The target is a YbaB/EbfC DNA-binding family protein from Actinomycetes.

Target sequence: MVNVMGQTPEDAMRILQERIDEAQRQAQGARDFVEALQKARITGHDSRSEIEVEVNSDGRMVNIEIDEQALEGSASDLEQAIMEAYADAGNNMREFVRQRATECYGDKVGLMRGYLDNLDATLGSLGR

Starting nanobody, numbered sequentially along the chain: QVQLQESGGGLVQAGGSLRLSCAASGGTSILNVMGWFRQAPGKEREFVAASNLVRGSTYYADSVRGRFTISRDNAKNTVYLEMNSLKPEDTAVYYCAAGVGSIEYQLSPEGVDFWGQGTQVTVSS

Every structure and outcome here is a computed prediction, with nothing measured at the bench.

In the binder's CDR3, Ser102 and Tyr105 hydrogen-bond to target Glu54, and Tyr105 also rests against target Arg41 and Glu54. Does Ser102→Asn + Tyr105→Arg weaken binding?

Prediction: No, it strengthens it, and this mutant becomes the reference, the design that new mutants build on and are compared with. Asn102 hydrogen-bonds to target Glu52 and Glu65, with a backbone bond to Glu54. Arg105 forms a salt bridge with Glu54, despite lying against the positive Arg41. Hydrogen-bond donors and positive charge plausibly suit these acidic strands, though neither mutation can be credited alone.

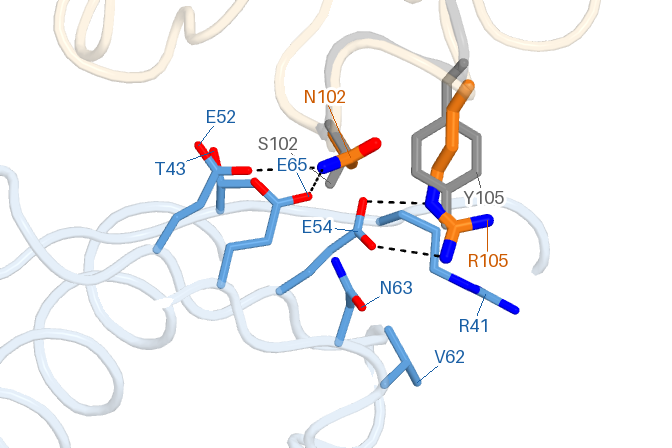
Ser102→Asn + Tyr105→Arg, with old side chains gray, new ones orange, and target residues including Arg41, Glu52, Glu54 and Glu65 blue. Dashes in these pictures mark polar contacts in a single prediction; the description keeps to bonds found in a majority of the models.

Binder Ser29 in CDR1 grazes target Asn92, while Phe114 in CDR3 lies against target Phe96. Can Ser29→Asp + Phe114→Leu be regarded as beneficial for engaging the target?

Prediction: No, it is detrimental. Asp29 sits near the like-charged target Glu95, and Leu114 finds no lasting partner. Binder Val100 loses its packing with Phe96, and binder Val2 and Gly27 lose their backbone bonds to target Gln99. Repulsion, looser hydrophobic packing or both could be responsible.

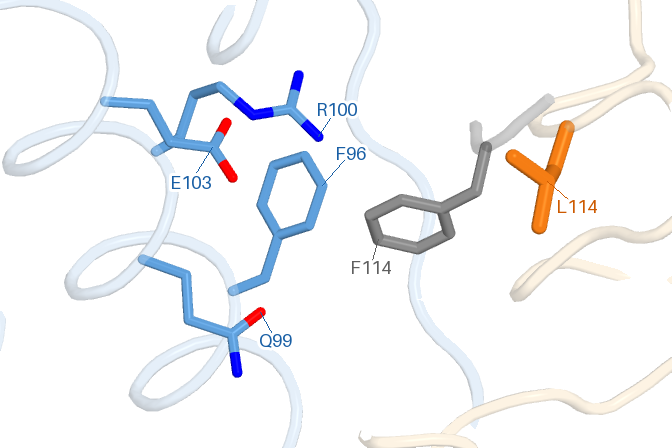
Phe114→Leu beside target Phe96, Gln99, Arg100 and Glu103.

Binder Asn32 in CDR1 hydrogen-bonds to target Thr43 and Glu52, and Asn102 to target Glu52, Glu54 and Glu65. What happens to binding if we go with Asn32→Lys + Asn102→His?

Prediction: Binding gets weaker. Lys32 turns to target His45 and forms a salt bridge with target Asp88, while His102 keeps only Glu65. The backbone bond between binder Gly101 and target Arg41 also disappears. The new charge pair apparently cannot make up for the disrupted polar network.

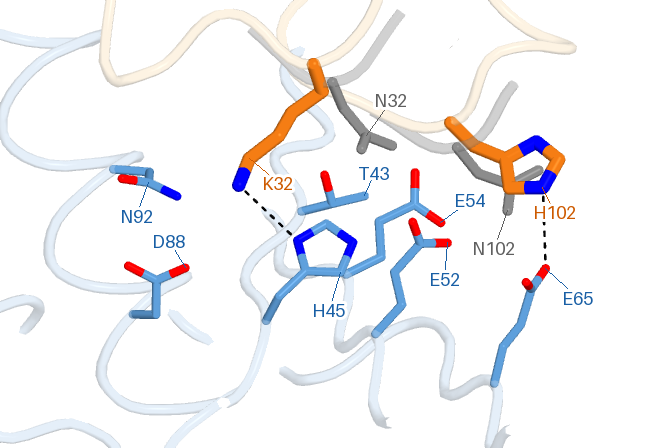
Asn32→Lys + Asn102→His with target Thr43, His45, Glu52, Glu65 and Asp88.

Binder Val54 in CDR2 leans on target His45. For binding to the target, is the Val54→Ile mutant an upgrade or a downgrade?

Prediction: Neither; it is a sideways move, and the reference keeps valine. Ile54 meets the same histidine, so its extra carbon seems to add little. Binder Val2 loses its bond to target Gln99 without evident cost.

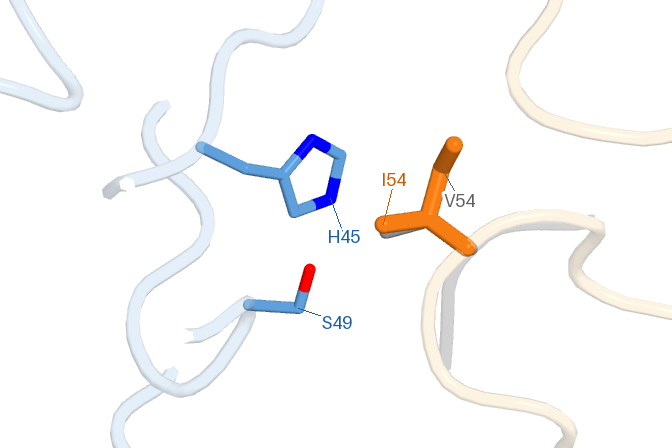
Val54→Ile near target His45 and Ser49.

Binder Arg105 lies against target Arg41 and forms a salt bridge with target Glu54. What's the likely effect of Arg105→Gln?

Prediction: Likely a loss in binding. Gln105 still touches Arg41 but offers Glu54 only a neutral hydrogen-bond donor. Binder Asn102 also shifts toward Glu54, giving up target Glu52 and Glu65. Arginine may therefore both supply charge and help keep Asn102 in place.

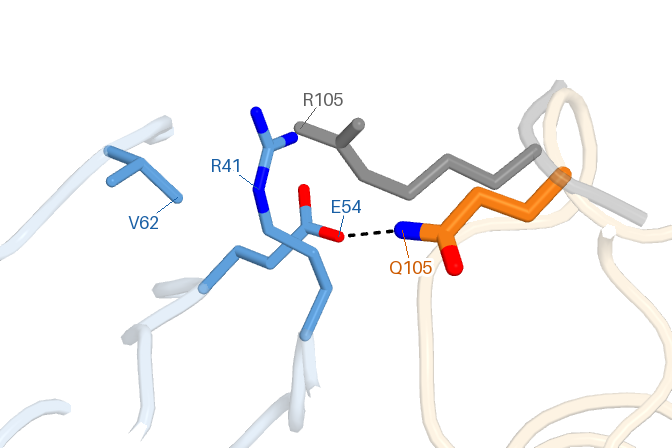
Arg105→Gln with target Arg41, Glu54 and Val62.

In the binder's CDR1, the Gly27 backbone hydrogen-bonds to target Gln99, and Ser29 brushes target Asn92. Does Gly27→Val + Ser29→Pro sacrifice binding strength?

Prediction: Yes, strength is sacrificed. Neither new residue holds a contact, and packing is lost between binder Ile30 and target Glu95 and between binder Val100 and target Phe96. Valine and proline both restrict the backbone, which may spoil the loop's fit along the target helix.

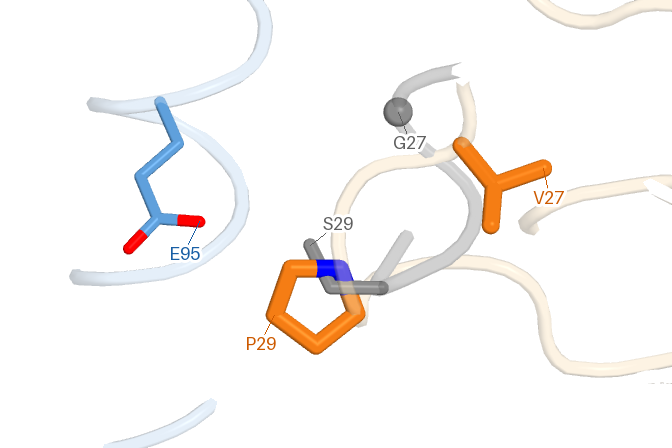
Gly27→Val + Ser29→Pro near target Glu95, with the old binder laid onto the new pose.

Binder Val100 in CDR3 nestles against target Ile42 and Phe96 and pairs backbones with target Thr43, while Arg105 engages target Arg41 and Glu54. Does Val100→Ile + Arg105→Gly weaken binding?

Prediction: Yes, by a wide margin. The mutant cannot be placed reliably on the target, so its contacts are unknown. Glycine removes the arginine side chain, whose replacement was already costly, and isoleucine might crowd the valine's site, but the effects cannot be separated.

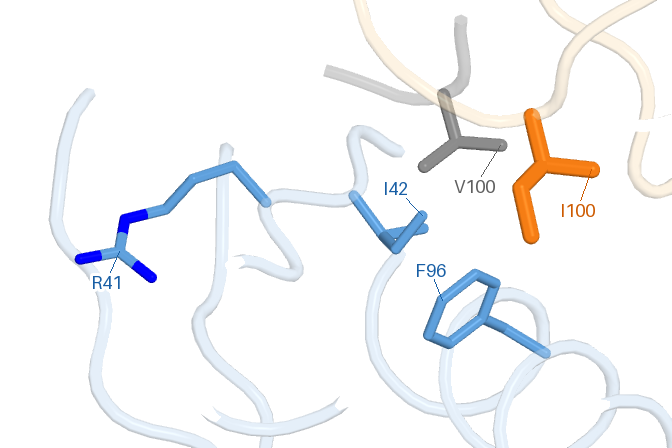
Val100→Ile with target Arg41, Ile42 and Phe96.

Binder Asn102 and Arg105 together engage the target's acidic Glu52, Glu54 and Glu65. Can Asn102→Tyr + Arg105→Lys be regarded as beneficial?

Prediction: No, it is severely detrimental, and no dependable binding arrangement emerges. Lysine preserves the positive charge, so charge alone is not enough here. The bulky tyrosine may fit poorly among the glutamates, or lysine may lack arginine's reach and hydrogen-bonding geometry.

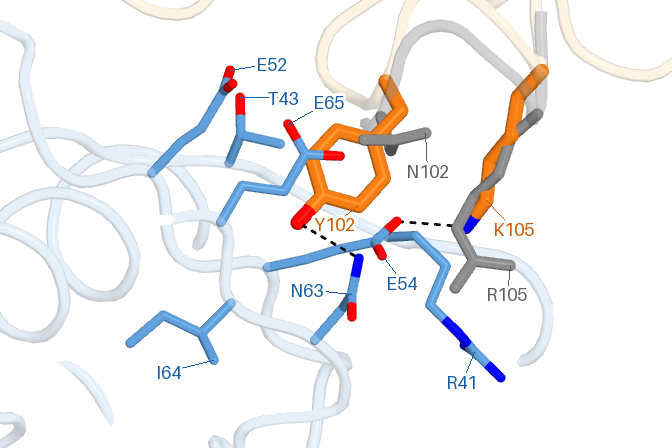
Asn102→Tyr + Arg105→Lys with target Arg41, Glu52, Glu54 and Glu65.

Binder Ile30 in CDR1 lies across Asn92, Glu95 and Phe96 of the target helix, and Gly27 bonds to target Gln99. What happens to binding with Gly27→Gln + Ile30→Asn?

Prediction: It gets weaker. Gln27 only skims target Gln99 and Glu103, Asn30 hardly reaches Asn92, and binder Val100 parts from Phe96. Losing a hydrophobic side chain against the helix is a plausible cause, although replacing the glycine could also contribute.

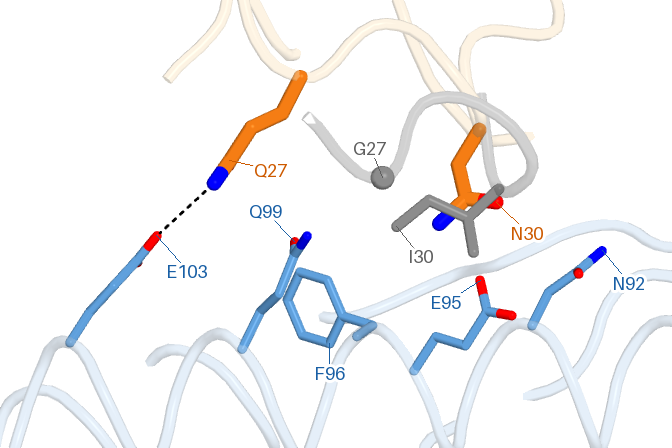
Gly27→Gln + Ile30→Asn along target Asn92, Glu95, Phe96, Gln99 and Glu103.

Binder Gly26 in CDR1 makes glancing contact with target Gln99, and Gly101 in CDR3 pairs backbones with target Arg41. Is the Gly26→Thr + Gly101→Glu mutant an upgrade or a downgrade?

Prediction: A large downgrade, leaving the binder's placement uncertain. Glu101 would add bulk where the backbones meet and bring negative charge toward an acidic surface. That makes it the likelier culprit, though it is not tested alone.

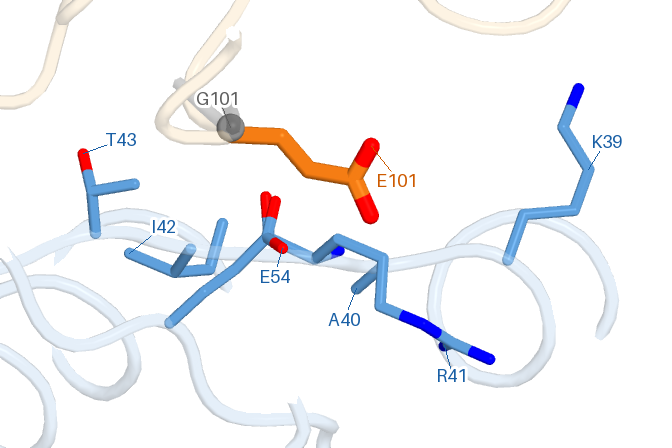
Gly101→Glu laid onto the earlier design's pose, with target Arg41, Ile42, Thr43 and Glu54.

Binder Asp113 in CDR3 touches target Phe96 and makes a backbone hydrogen bond to target Arg100. What's the likely effect of Asp113→Ser?

Prediction: Likely no real change, so the reference stands. Ser113 has no stable contact, binder Phe114 leaves Phe96, and binder Val2 and Gly27 release target Gln99, while binder Asn32 gains a bond to target His45. These changes do not readily explain the even result; the lost contacts may be dispensable.

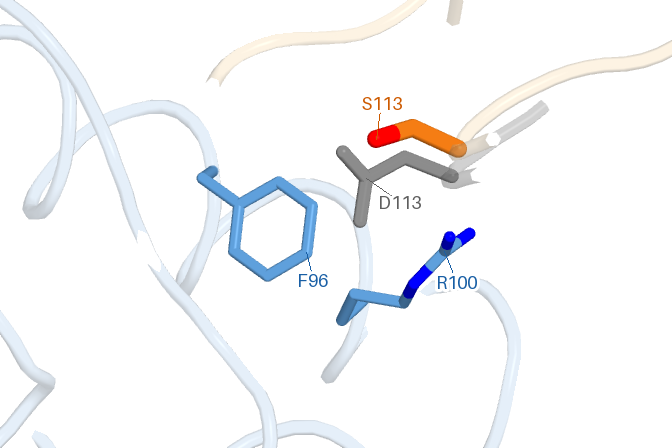
Asp113→Ser beside target Phe96 and Arg100.

Binder Gly26 only just reaches target Gln99. Does Gly26→Gln sacrifice binding strength?

Prediction: No, strength is preserved, though the mutation is not carried forward. Gln26 makes no persistent contact, suggesting that this edge position has room for a side chain but gains nothing from this one.

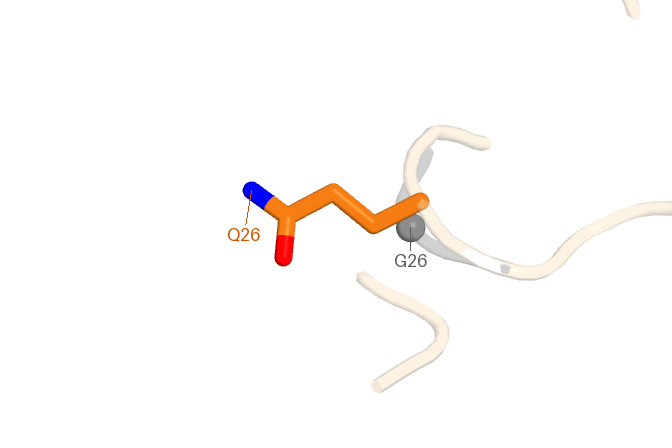
Gly26→Gln, with no target residue close enough to draw.

Binder Ser57 in CDR2 has no regular contact with the target. Does Ser57→Gly weaken binding?

Prediction: No, it strengthens it, and this mutant becomes the reference, retaining Asn102 and Arg105. Gly57 also stays clear of the target, while binder Asn32 loses target Thr43 and binder Asn52 loses its bond to target Glu52. The contacts do not explain the gain, though glycine might let the loop settle more comfortably.

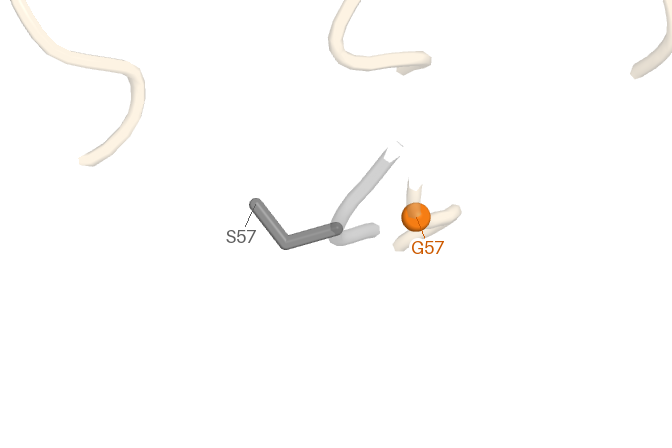
Ser57→Gly, with no target residue near enough to show.

Binder Glu104 and Gln106 flank Arg105, and neither has a settled target partner in the reference. Can Glu104→Arg + Gln106→Val be regarded as beneficial?

Prediction: No, it is inconsequential and is not kept. Arg104 forms a salt bridge with target Glu54, Val106 remains unengaged, and Arg105 gains a bond to the backbone of target Lys39. Since Asn102 and Arg105 already contact Glu54, another partner may be redundant.

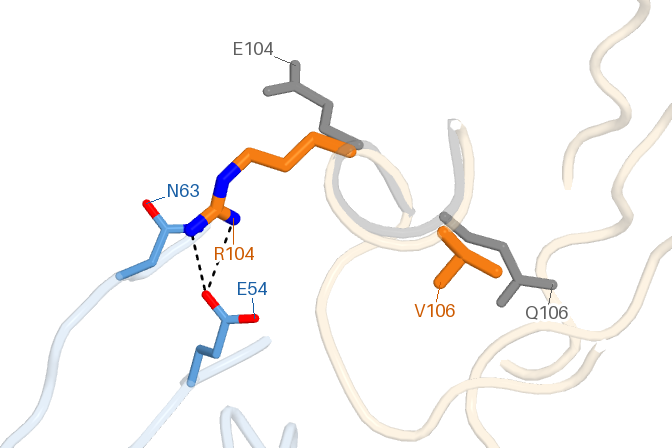
Glu104→Arg + Gln106→Val near target Glu54 and Asn63.

Binder Gly26 brushes target Gln99, and Gly27 bonds to it through the backbone. What happens to binding if we go with Gly26→Leu + Gly27→Arg?

Prediction: Binding gets weaker. Neither new residue holds on to the target, and binder Val2 also loses Gln99. The Gln99 bonds vanished harmlessly with Asp113→Ser, so loop shape may matter more. Every mutant replacing Gly27 has fared worse, although each carries another mutation too.

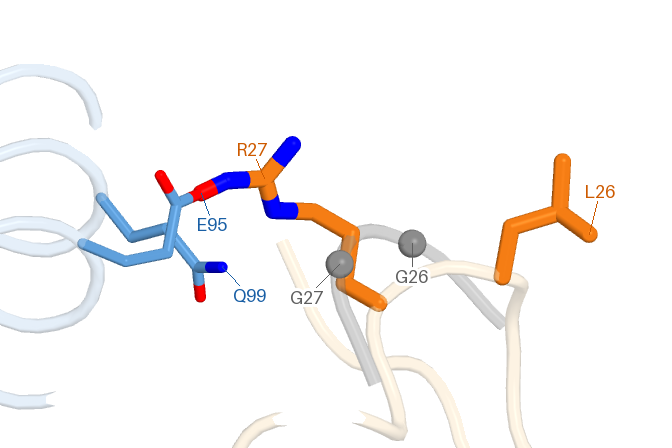
Gly26→Leu + Gly27→Arg near target Glu95 and Gln99.

In the reference, binder Asn32 hydrogen-bonds to target Glu52. Is the Asn32→Leu mutant an upgrade or a downgrade?

Prediction: A steep downgrade, with no trustworthy fit to the target. Leucine is roughly asparagine's size, but its side chain cannot hydrogen-bond. It probably leaves the charged Glu52 facing a nonpolar group where a donor is needed.

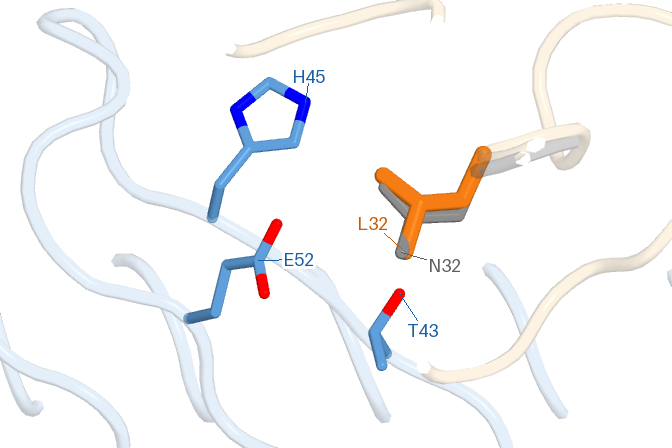
Asn32→Leu with target Thr43, His45 and Glu52.

Glutamine carries the same amide that binder Asn32 offers target Glu52, on a side chain one carbon longer. What's the likely effect of Asn32→Gln?

Prediction: Likely a loss in binding. Gln32 bonds to target Thr43 instead of Glu52, and backbone bonds are lost from binder Gly101 to target Arg41 and from binder Asn102 to target Glu54. The extra length seems to misplace the amide and disturb CDR3.

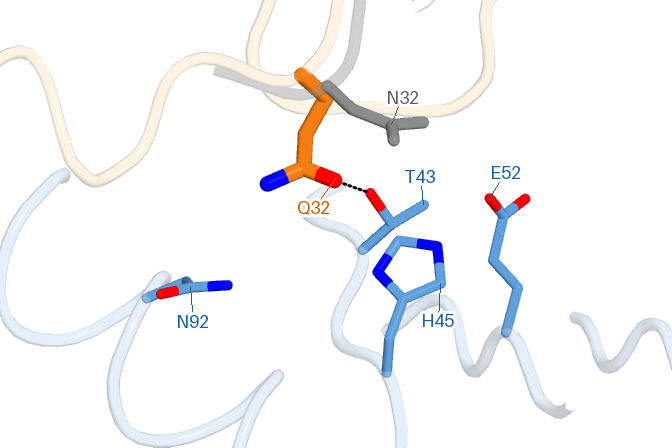
Asn32→Gln with target Thr43, His45, Glu52 and Asn92.

The best design overall carries Ser57→Gly + Ser102→Asn + Tyr105→Arg. It is predicted to bind far better than the starting nanobody, and its interface is modelled with confidence.

Final sequence: QVQLQESGGGLVQAGGSLRLSCAASGGTSILNVMGWFRQAPGKEREFVAASNLVRGGTYYADSVRGRFTISRDNAKNTVYLEMNSLKPEDTAVYYCAAGVGNIERQLSPEGVDFWGQGTQVTVSS

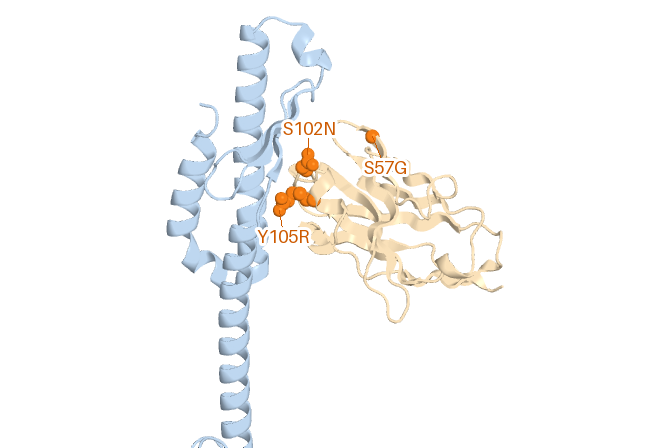
The whole final complex, with the target pale blue, the binder pale orange and side chains that differ from the start as orange spheres.

Against this target, the predictions favor a binder whose Val100 and Gly101 pair backbones with target Thr43 and Arg41. Hydrophobic side chains at binder Val100 and Ile30 meet target Phe96, and Val100 also covers target Ile42. Facing the target's acidic Glu52, Glu54 and Glu65, the preferred binder residues are short amides at 32 and 102 and arginine at 105, joined by the unmutated Arg55, which forms a salt bridge with Glu65. Arg105 ends up packed against Arg41 and Glu54 without a clear salt bridge, so its shape may matter alongside its charge. Glycine is favored at binder position 57, and probably at 27.

The predictions argue most directly against a nonpolar or longer side chain at binder position 32 and against trading Arg105 for glutamine. Paired mutations also suggest avoiding bulk or negative charge at 101, rings at 102, and a CDR1 that is stiffened, stripped of Ile30 or made acidic near target Glu95. The tolerated mutations at binder positions 26, 54, 104, 106 and 113 bring no predicted gain, even where they add a salt bridge.